# Side-chain substitutions in a nanobody against invasion associated locus B

An aspartate, lying on the same strand as an oppositely charged arginine, marks the site considered here on the bacterial protein invasion associated locus B. The binder is a nanobody of 118 residues. All structures and binding effects described below come from computation, and none is an experimental observation.

Target sequence: MSESLMRTRLLTLAAAIAIATMTAAQAQKPAVQQPATSAATLPNGASSVNETFGDWTVDCRIIERRKQCLLSQAQGNKETGRRVYAIELNPPAGGKTEGTILMPFGLNLDAGAVLKLDDKDLGKGLRFSTCVPQGCLLPVSFPAAATDAMRKGKKLVVASLNLSNGEAVTFNVSLNGFGPALARTGELAK

Starting nanobody: EVQLVESGGGVVQPGRSLRLSCAASGFTFSKYPMHWVRQAPGKGLEWIGNIEFAEGKDYNPSLKSLVTISRDDSTNTLYLQMNSLRAEDTAIYYCARDFSAFFPFLYWGKGTLVTVSS

Predicted complex (target, then binder):
């Protein structure tokens, strides 16, 4: 936690510095200019798109001729002011949909987490990778069969354990709008 | 089209207070954390703080006693209240929205200039 907290402060400052260099277009060029010079576009020549499908949001932007898209959902608790969870998925690629679930602090990280689609287990479980100031990260990789099942499902349950008392902690990720949102994310990312 | 427009900057005397606004459009404002960042002339960026969509706040420790961030989801507006301004607070102030909940700040406004001088 202390290393994550220090890294978070540095990452926040570094992210702020990176954003400043992003306002100077030069700073966005460095690391990853590999692809061909295809003219990345969004509908109507827009430089960004934000669309909502049920409980899911599709967010795309064009930076230096490259398109970045993200499919996401987040929930907060007004009493605490804290994010309860977020799930962020990249566009489908290579038969998989990869991303990250952001979980709150205070969980038994060694125990990991399990996913259930409605009432059925979805795989063997997930391990936390690291924590950042916004919470602890669960990397996910959904094969096409899993996302096909999720298009037909109602909720994705993320279950973990509270560290201090060992009780189950569950988060219900609504799949309302997931199918159309996933399809749209894939379409916009092409 | 995602847009962020800062306003409320200007010339103020040291010791005074100032409230900046950031008008957001082109996205569902209530679903995103928002940030304030500033850049003094010839200096790097300095993160001021953020406000979660559930309204929890985090601040740069060096500025915590001088600033307050708030939001109004009904008007899609982010606010920065600054108190006891000093010449060193002279900067361009930007609001920003994350693209990812984790990294980086990808949507920025054009900024509003605050000049603190007697």
């Amino acid at each position: 936690m202390s290393e994550s907290l220090m890294r978070t402060r540095l990452l926040t400052l570094a992210a702020a510095i990176a954003i400043a260099t992003m306002t100077a277009a030069q700073a966005q060029k460095p690391a990853v200019q590999q692809p061909a010079t295809s003219a990345a576009t969004l509908p109507n020549g827009a430089s960004s798109v934000n669309e909502t499908f049920g409980d899911w949001t599709v967010d795309c932007r064009i930076i230096e001729r490259r398109k970045q898209c993200l499919l996401s959902q987040a929930q907060g608790n007004k009493e605490t002011g804290r994010r309860v969870y977020a799930i962020e998925l990249n566009p489908p690629a290579g038969g998989k949909t990869e991303g990250t679930i952001l979980m709150p602090f205070g969980l038994n990280l060694d125990a990991g987490a399990v996913l259930k689609l409605d009432d059925k287990d979805l795989g063997k479980g997930l391990r936390f990778s690291t924590c950042v100031p916004q919470g602890c990260l669960l990397p996910v990789s959904f094969p096409a069969a899993a996302t096909d099942a999720m298009r037909k499902g109602k909720k994705l349950v993320v279950a973990s354990l509270n560290l201090s008392n060992g009780e189950a902690v569950t988060f219900n990720v609504s799949l309302n709008g997931f199918g159309p949102a996933l399809a749209r994310t894939g379409e916009l990312a092409k | 089209e995602v847009q962020l427009v800062e306003s409320g900057g200007g010339v103020v005397q040291p010791g005074r207070s100032l409230r900046l606004s950031c008008a957001a459009s082109g996205f569902t404002f209530s679903k995103y954390p928002m940030h304030w960042v500033r850049q003094a002339p010839g200096k790097g960026l300095e993160w001021i703080g953020n406000i979660e969509f559930a309204e929890g706040k985090d601040y740069n420790p060096s500025l915590k006693s001088l600033v307050t961030i708030s939001r109004d989801d009904s008007t899609n507006t982010l606010y920065l209240q600054m108190n006891s301004l000093r010449a060193e607070d002279t900067a361009i102030y930007y609001c920003a929205r994350d693209f990812s909940a984790f990294f980086p700040f990808l949507y920025w406004g054009k900024g509003t200039l605050v000049t603190v001088s007697s």

Numbering is sequential along each chain and follows no antibody convention. In the starting complex, the binder's CDR3 lies across target Asp59 and Arg61 and reaches Glu88 and Leu137. CDR1 meets target Asn50, while CDR2 rests on the target segment from Ala74 to Arg83. Each round alters the binder and is compared with the baseline, meaning the best design so far.

Round 1. With Arg97Tyr applied, binding to the target is predicted to be reduced. Arg97, in CDR3, forms a salt bridge with target Asp59, whereas tyrosine offers only a neutral hydrogen bond. As the pose shifts, binder Tyr32 gains a hydrogen bond to Asp59 and binder Tyr107 loses its own. A hydroxyl seems a poor replacement for a positive charge beside this carboxylate, and arginine stays.

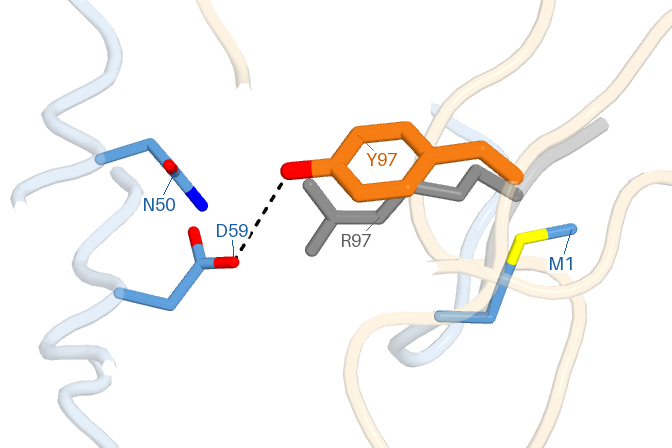
Arg97Tyr is shown with the old side chain in gray, the new one in orange, and target residues, including Asn50 and Asp59, in blue. Each close-up shows one of several predicted models, with close polar atoms joined by dashes; the description keeps to bonds found in a majority of the models.

Round 2. The computed verdict on Phe99Ile is far poorer binding. In CDR3, the ring of Phe99 lies against target Asp59, Cys60, Arg61, Gln68, Cys69 and Leu70. The variant cannot be placed reliably, so its contacts are unknown, but a shorter, branched side chain probably cannot cover this broad strand surface. The baseline stands.

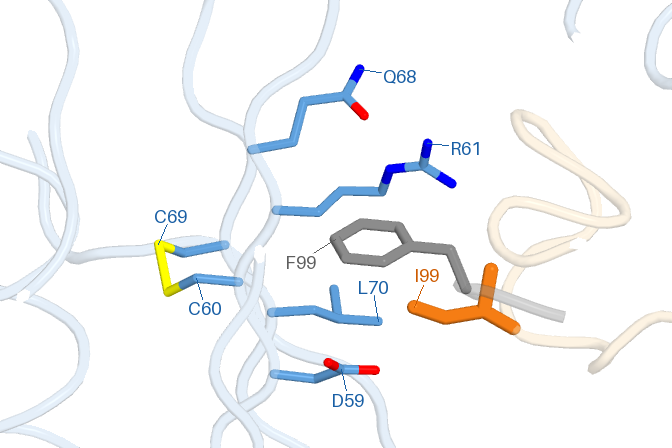
Phe99Ile is shown with the variant laid onto the earlier pose, beside target Asp59 to Arg61 and Gln68 to Leu70.

Round 3. Applied to the baseline, Phe99Met is expected to disfavor binding. The penalty is less severe than with isoleucine, though again no trustworthy pose emerges. Methionine is long and hydrophobic, which suggests that this surface calls for the flat shape of a ring as well as nonpolar character. Phenylalanine is retained.

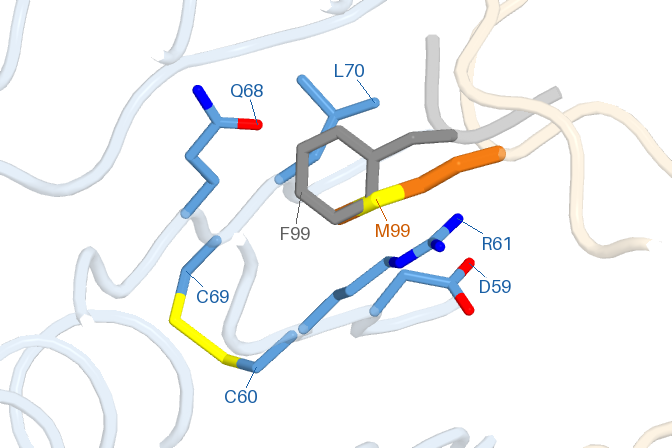
Phe99Met is shown with target Asp59, Cys60, Arg61, Gln68, Cys69 and Leu70.

Round 4. Bearing the Lys31Arg substitution, the nanobody is predicted to bind more strongly. The CDR1 lysine only grazes target Thr52, Gly54, Asp55 and Thr57. In a shifted pose, arginine hydrogen-bonds to target Thr57 and to the backbone of Gly54. Since the charge is unchanged, the gain plausibly comes from the reach and multiple donors of the guanidinium group. Arg31 enters the baseline.

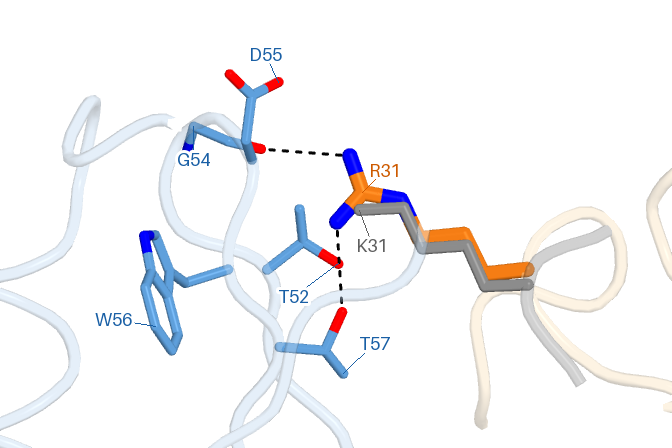
Lys31Arg is shown with target Thr52, Gly54, Asp55, Trp56 and Thr57.

Round 5. With Phe27Met + Phe105Val applied, modelled binding is roughly maintained. Methionine in CDR1 rests against target Asn50 as the ring did. In CDR3, valine trades contact with target Met6 and Leu10 for Leu13 and Arg61. The shifted pose also packs binder Tyr32 against Asn50 and lets binder Ser100 hydrogen-bond to target Glu88. Neither ring appears essential, although opposing effects could cancel, and the pair is not kept.

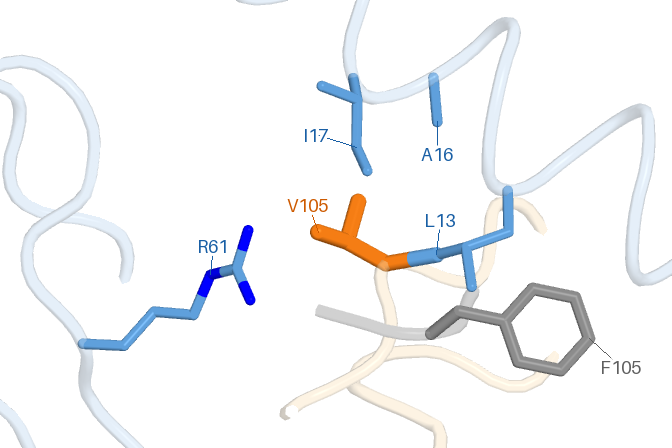
Phe105Val is shown with the old binder laid onto the new pose, near target Leu13, Ala16, Ile17 and Arg61.

Round 6. For Glu52Trp, the predicted result is poorer binding. The CDR2 glutamate forms a salt bridge with target Arg83, against which tryptophan merely packs. Binder Ala54 and Gly56 lose their hold on target Gly81, although binder Phe53 gains a backbone hydrogen bond there. The cost may reflect the lost charge, displacement of the loop by the bulky indole, or both. Glu52 remains.

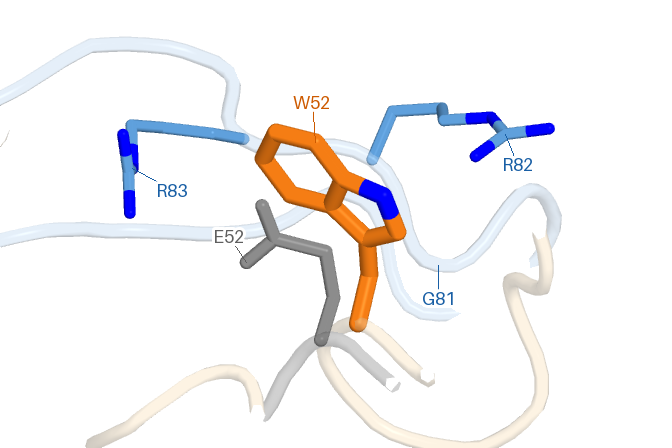
Glu52Trp is shown with target Gly81, Arg82 and Arg83.

Round 7. Applied to the baseline, Leu106Ile is computed to be about neutral for binding. Leu106, in CDR3, hydrogen-bonds to target Arg61 through its backbone. Isoleucine packs against that arginine instead, and binder Val2 ceases to pack against target Ser48. These changes between residues of equal size apparently balance, and the baseline is unchanged.

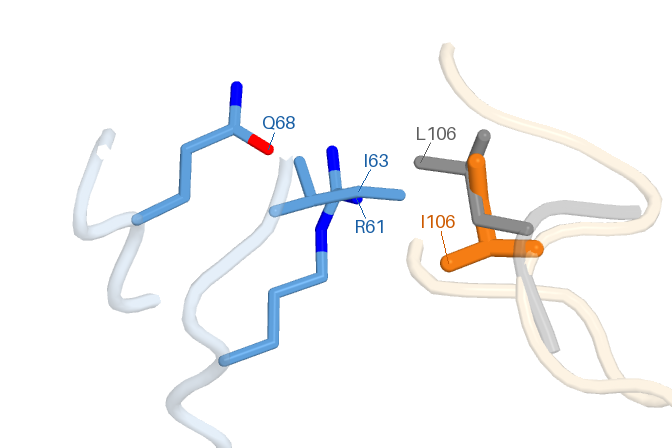
Leu106Ile is shown with target Arg61, Ile63 and Gln68.

Round 8. Bearing Phe99Ile + Leu106Tyr, the nanobody is expected to bind far less strongly. Where Phe99 packed across the strands, isoleucine only brushes target Asp59, Arg61, Leu70 and Glu88. Tyrosine preserves the backbone hydrogen bond to Arg61, and binder Ser100 gains a bond to Glu88. Given round 2, removal of the Phe99 ring probably suffices to explain the loss, while the effect of tyrosine is unresolved. Both are discarded.

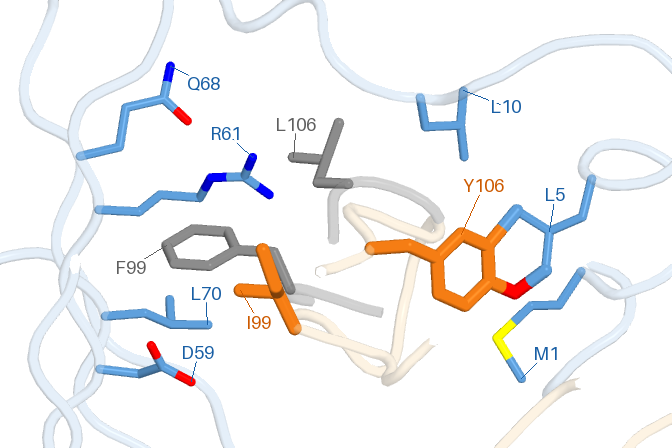
Phe99Ile + Leu106Tyr is shown with target residues including Asp59, Arg61, Gln68 and Leu70.

Round 9. With Leu106Ala applied, predicted binding is enhanced. Alanine itself makes only faint contact with target Arg61 and lacks the earlier backbone hydrogen bond. Elsewhere in CDR3, Ala101 settles against target Leu102 and Phe103 against target Gln68, while binder Phe102 leaves target Thr100. The benefit is perhaps indirect, with a smaller side chain allowing the loop to reseat. Ala106 is carried forward.

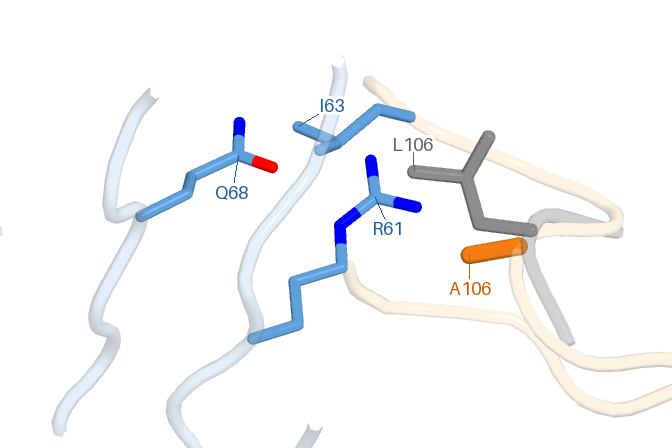
Leu106Ala is shown with target Arg61, Ile63 and Gln68.

Round 10. The computed verdict on Glu55Gly + Phe103Ile is improved binding. Position 55 in CDR2 scarcely meets target Gly81 in either form, and isoleucine in CDR3 only skims target Arg61 and Gln68, where the ring packed against the latter. In the new pose, binder Arg31 hydrogen-bonds to the backbone of target Trp56, and the backbone of binder Ala101 to target Gln134. These gains may outweigh the loss of the salt bridge from binder Glu52 to target Arg83. Neither substitution can be credited alone, and both join the baseline.

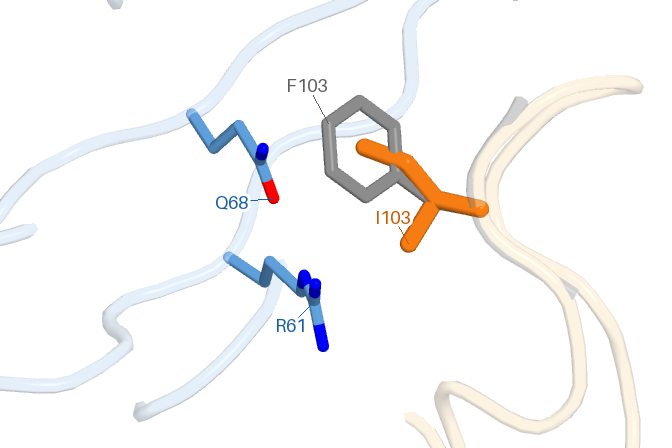
Phe103Ile is shown with the old binder laid onto the new pose, beside target Arg61 and Gln68.

Round 11. Applied to the baseline, Phe102Leu + Phe105Leu has little effect on modelled binding. Binder Phe102 lies against target Thr100 and Leu137, and leucine keeps the latter contact. Binder position 105 has no consistent partner before or after. An aliphatic side chain thus seems adequate against Leu137, but the pair is not adopted.

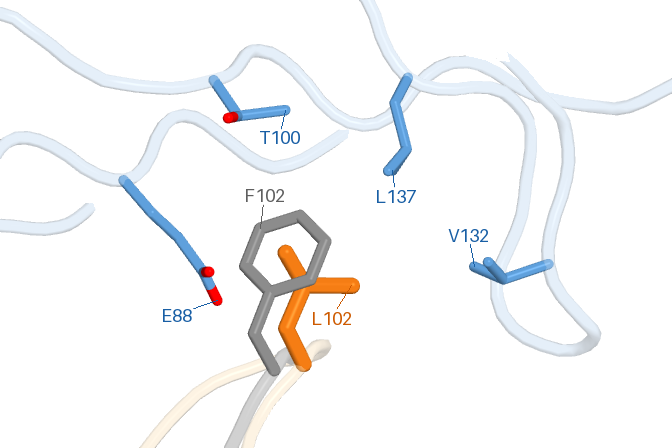
Phe102Leu is shown with target Glu88, Thr100, Val132 and Leu137.

Round 12. Bearing the Arg97His substitution, the nanobody is predicted to bind much more weakly. Histidine, shorter and mostly neutral, gives up the salt bridge with target Asp59 and hydrogen-bonds to target Arg61. Contacts rearrange widely: among them, binder Tyr32 gains a bond to Asp59, while binder Glu1 and Ala101 lose bonds to target Ser47 and Gln134, respectively. Together with round 1, this points to a need for a long, cationic side chain, and Arg97 stays.

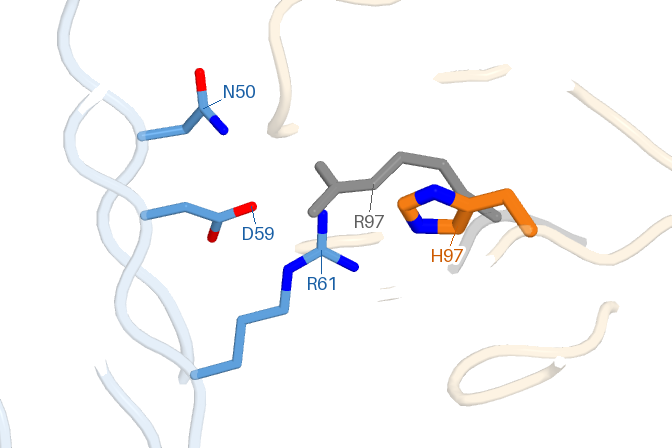
Arg97His is shown with target Asn50, Asp59 and Arg61.

Round 13. With Gly55Ala + Tyr107Phe applied, binding is expected to be largely maintained. Alanine, like glycine, hardly engages target Gly81. At the end of CDR3, phenylalanine loses the hydrogen bond to target Asp59 but still lies against target Ser48 and Arg61. Binder Phe99 and Ala106 add packing against target Cys60 and Arg61, respectively. The hydroxyl appears dispensable in this setting, and the baseline stands.

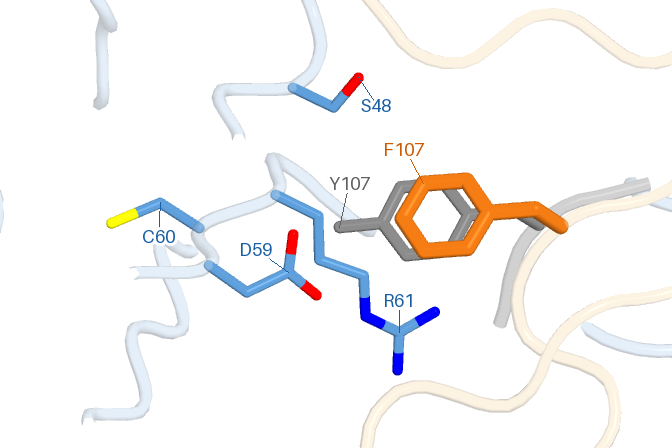
Tyr107Phe is shown with target Ser48, Asp59, Cys60 and Arg61.

Round 14. For Pro104Ser + Ala106Gln, the prediction is poorer binding. Neither proline nor serine has a lasting target contact, and glutamine actually adds packing and a hydrogen bond to target Arg61, so the contacts do not explain the result. Losing proline may loosen CDR3, or the larger residue at 106 may hinder its seating. Neither substitution is kept.

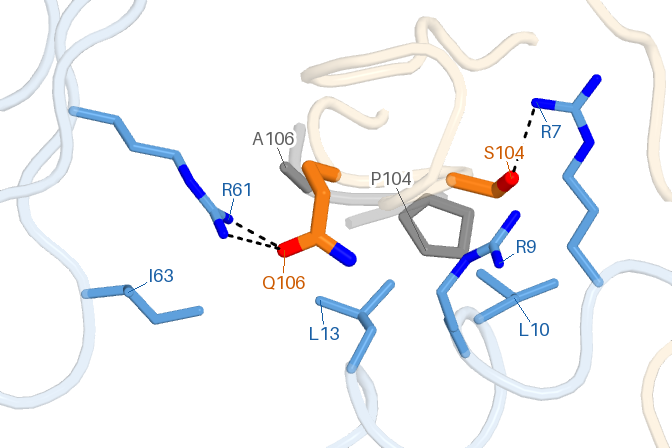
Pro104Ser + Ala106Gln is shown with target residues including Arg7, Leu10, Arg61 and Ile63.

Round 15. Applied to the baseline, Ser100Ala is computed to disfavor binding. Both side chains make only marginal contact with target Leu70 and Glu88. However, binder Ala101 loses its contacts with target Leu102 and Gln134, and binder Tyr107 its hydrogen bond to target Asp59. The return of the salt bridge from binder Glu52 to target Arg83 does not compensate. Serine may help to shape CDR3, and it is retained.

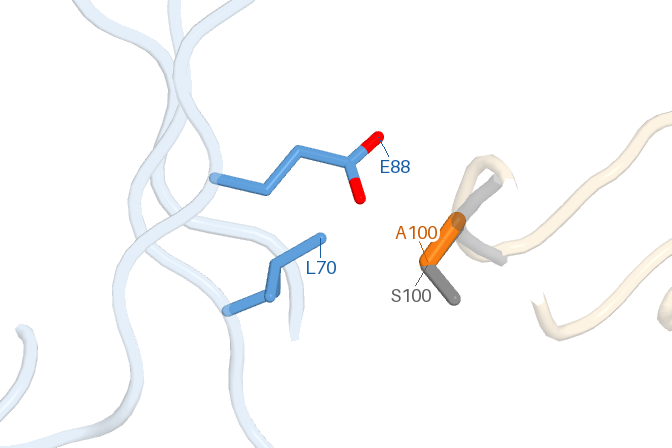
Ser100Ala is shown with target Leu70 and Glu88.

Round 16. Bearing the Tyr32Trp substitution, the nanobody is expected to bind less strongly. The CDR1 tyrosine hydrogen-bonds to target Asn50, whereas tryptophan sits loosely near target Asn50, Thr57 and Asp59. Hydrogen bonds from binder Thr28 to Asn50 and from binder Arg31 to target Trp56 also disappear. The larger ring probably disturbs this polar network, and Tyr32 stays.

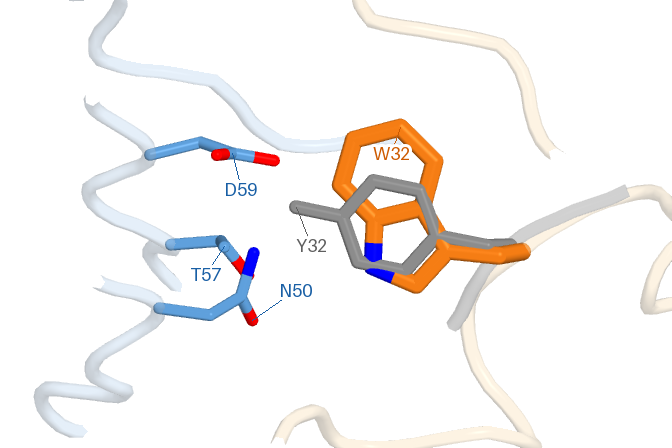
Tyr32Trp is shown with target Asn50, Thr57 and Asp59.

Round 17. With Ala54Lys applied, predicted binding is about the same. The CDR2 alanine rests on target Gly76 and Gly81, and lysine keeps these contacts while reaching target Asn77. Its charged tip finds no salt bridge, which may be why the extra length brings no clear benefit. Alanine remains.

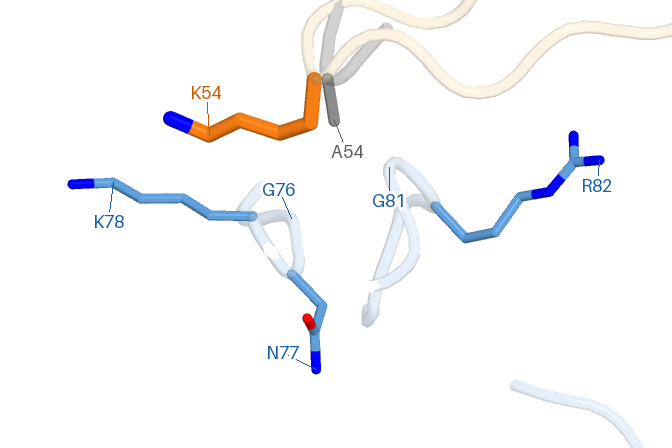
Ala54Lys is shown with target Gly76, Asn77, Lys78, Gly81 and Arg82.

The highest-ranked design is the baseline set in round 10, which carries Lys31Arg + Glu55Gly + Phe103Ile + Leu106Ala. Its interface is confidently modelled, and it is predicted to bind far better than the starting nanobody.

Final sequence: EVQLVESGGGVVQPGRSLRLSCAASGFTFSRYPMHWVRQAPGKGLEWIGNIEFAGGKDYNPSLKSLVTISRDDSTNTLYLQMNSLRAEDTAIYYCARDFSAFIPFAYWGKGTLVTVSS

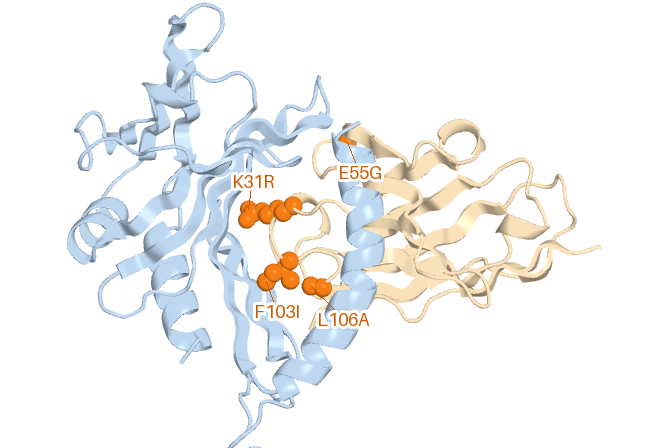
The whole final complex is shown with the target in pale blue, the binder in pale orange, and side chains that differ from the start as orange spheres.

Above all, the predictions favor a binder that meets the strand surface around target Asp59 with both a charge and a ring. Arginine at binder position 97 supplies the salt bridge, and phenylalanine at 99 covers the adjoining surface out to target Leu70. In CDR1 they favor arginine at 31, for hydrogen bonds to target Gly54, Trp56 and Thr57, and tyrosine at 32, for target Asn50. Within CDR3, serine at 100 and alanine at 106 are preferred, apparently for their influence on the loop. Binder Gly55 and Ile103 are supported only as a pair.

Other binder positions look more permissive. Lysine is tolerated at 54, and paired substitutions suggest that 27, 102 and 105 accept other hydrophobic residues and that a ring without a hydroxyl serves at 107. The predictions argue against neutral replacements at 97, non-aromatic residues at 99, alanine at 100, tryptophan at 32 or 52, and serine at 104 combined with glutamine at 106. Because a side chain can lose contacts in a better design and gain them in a poorer one, each substitution is best judged by its modelled effect on the whole interface.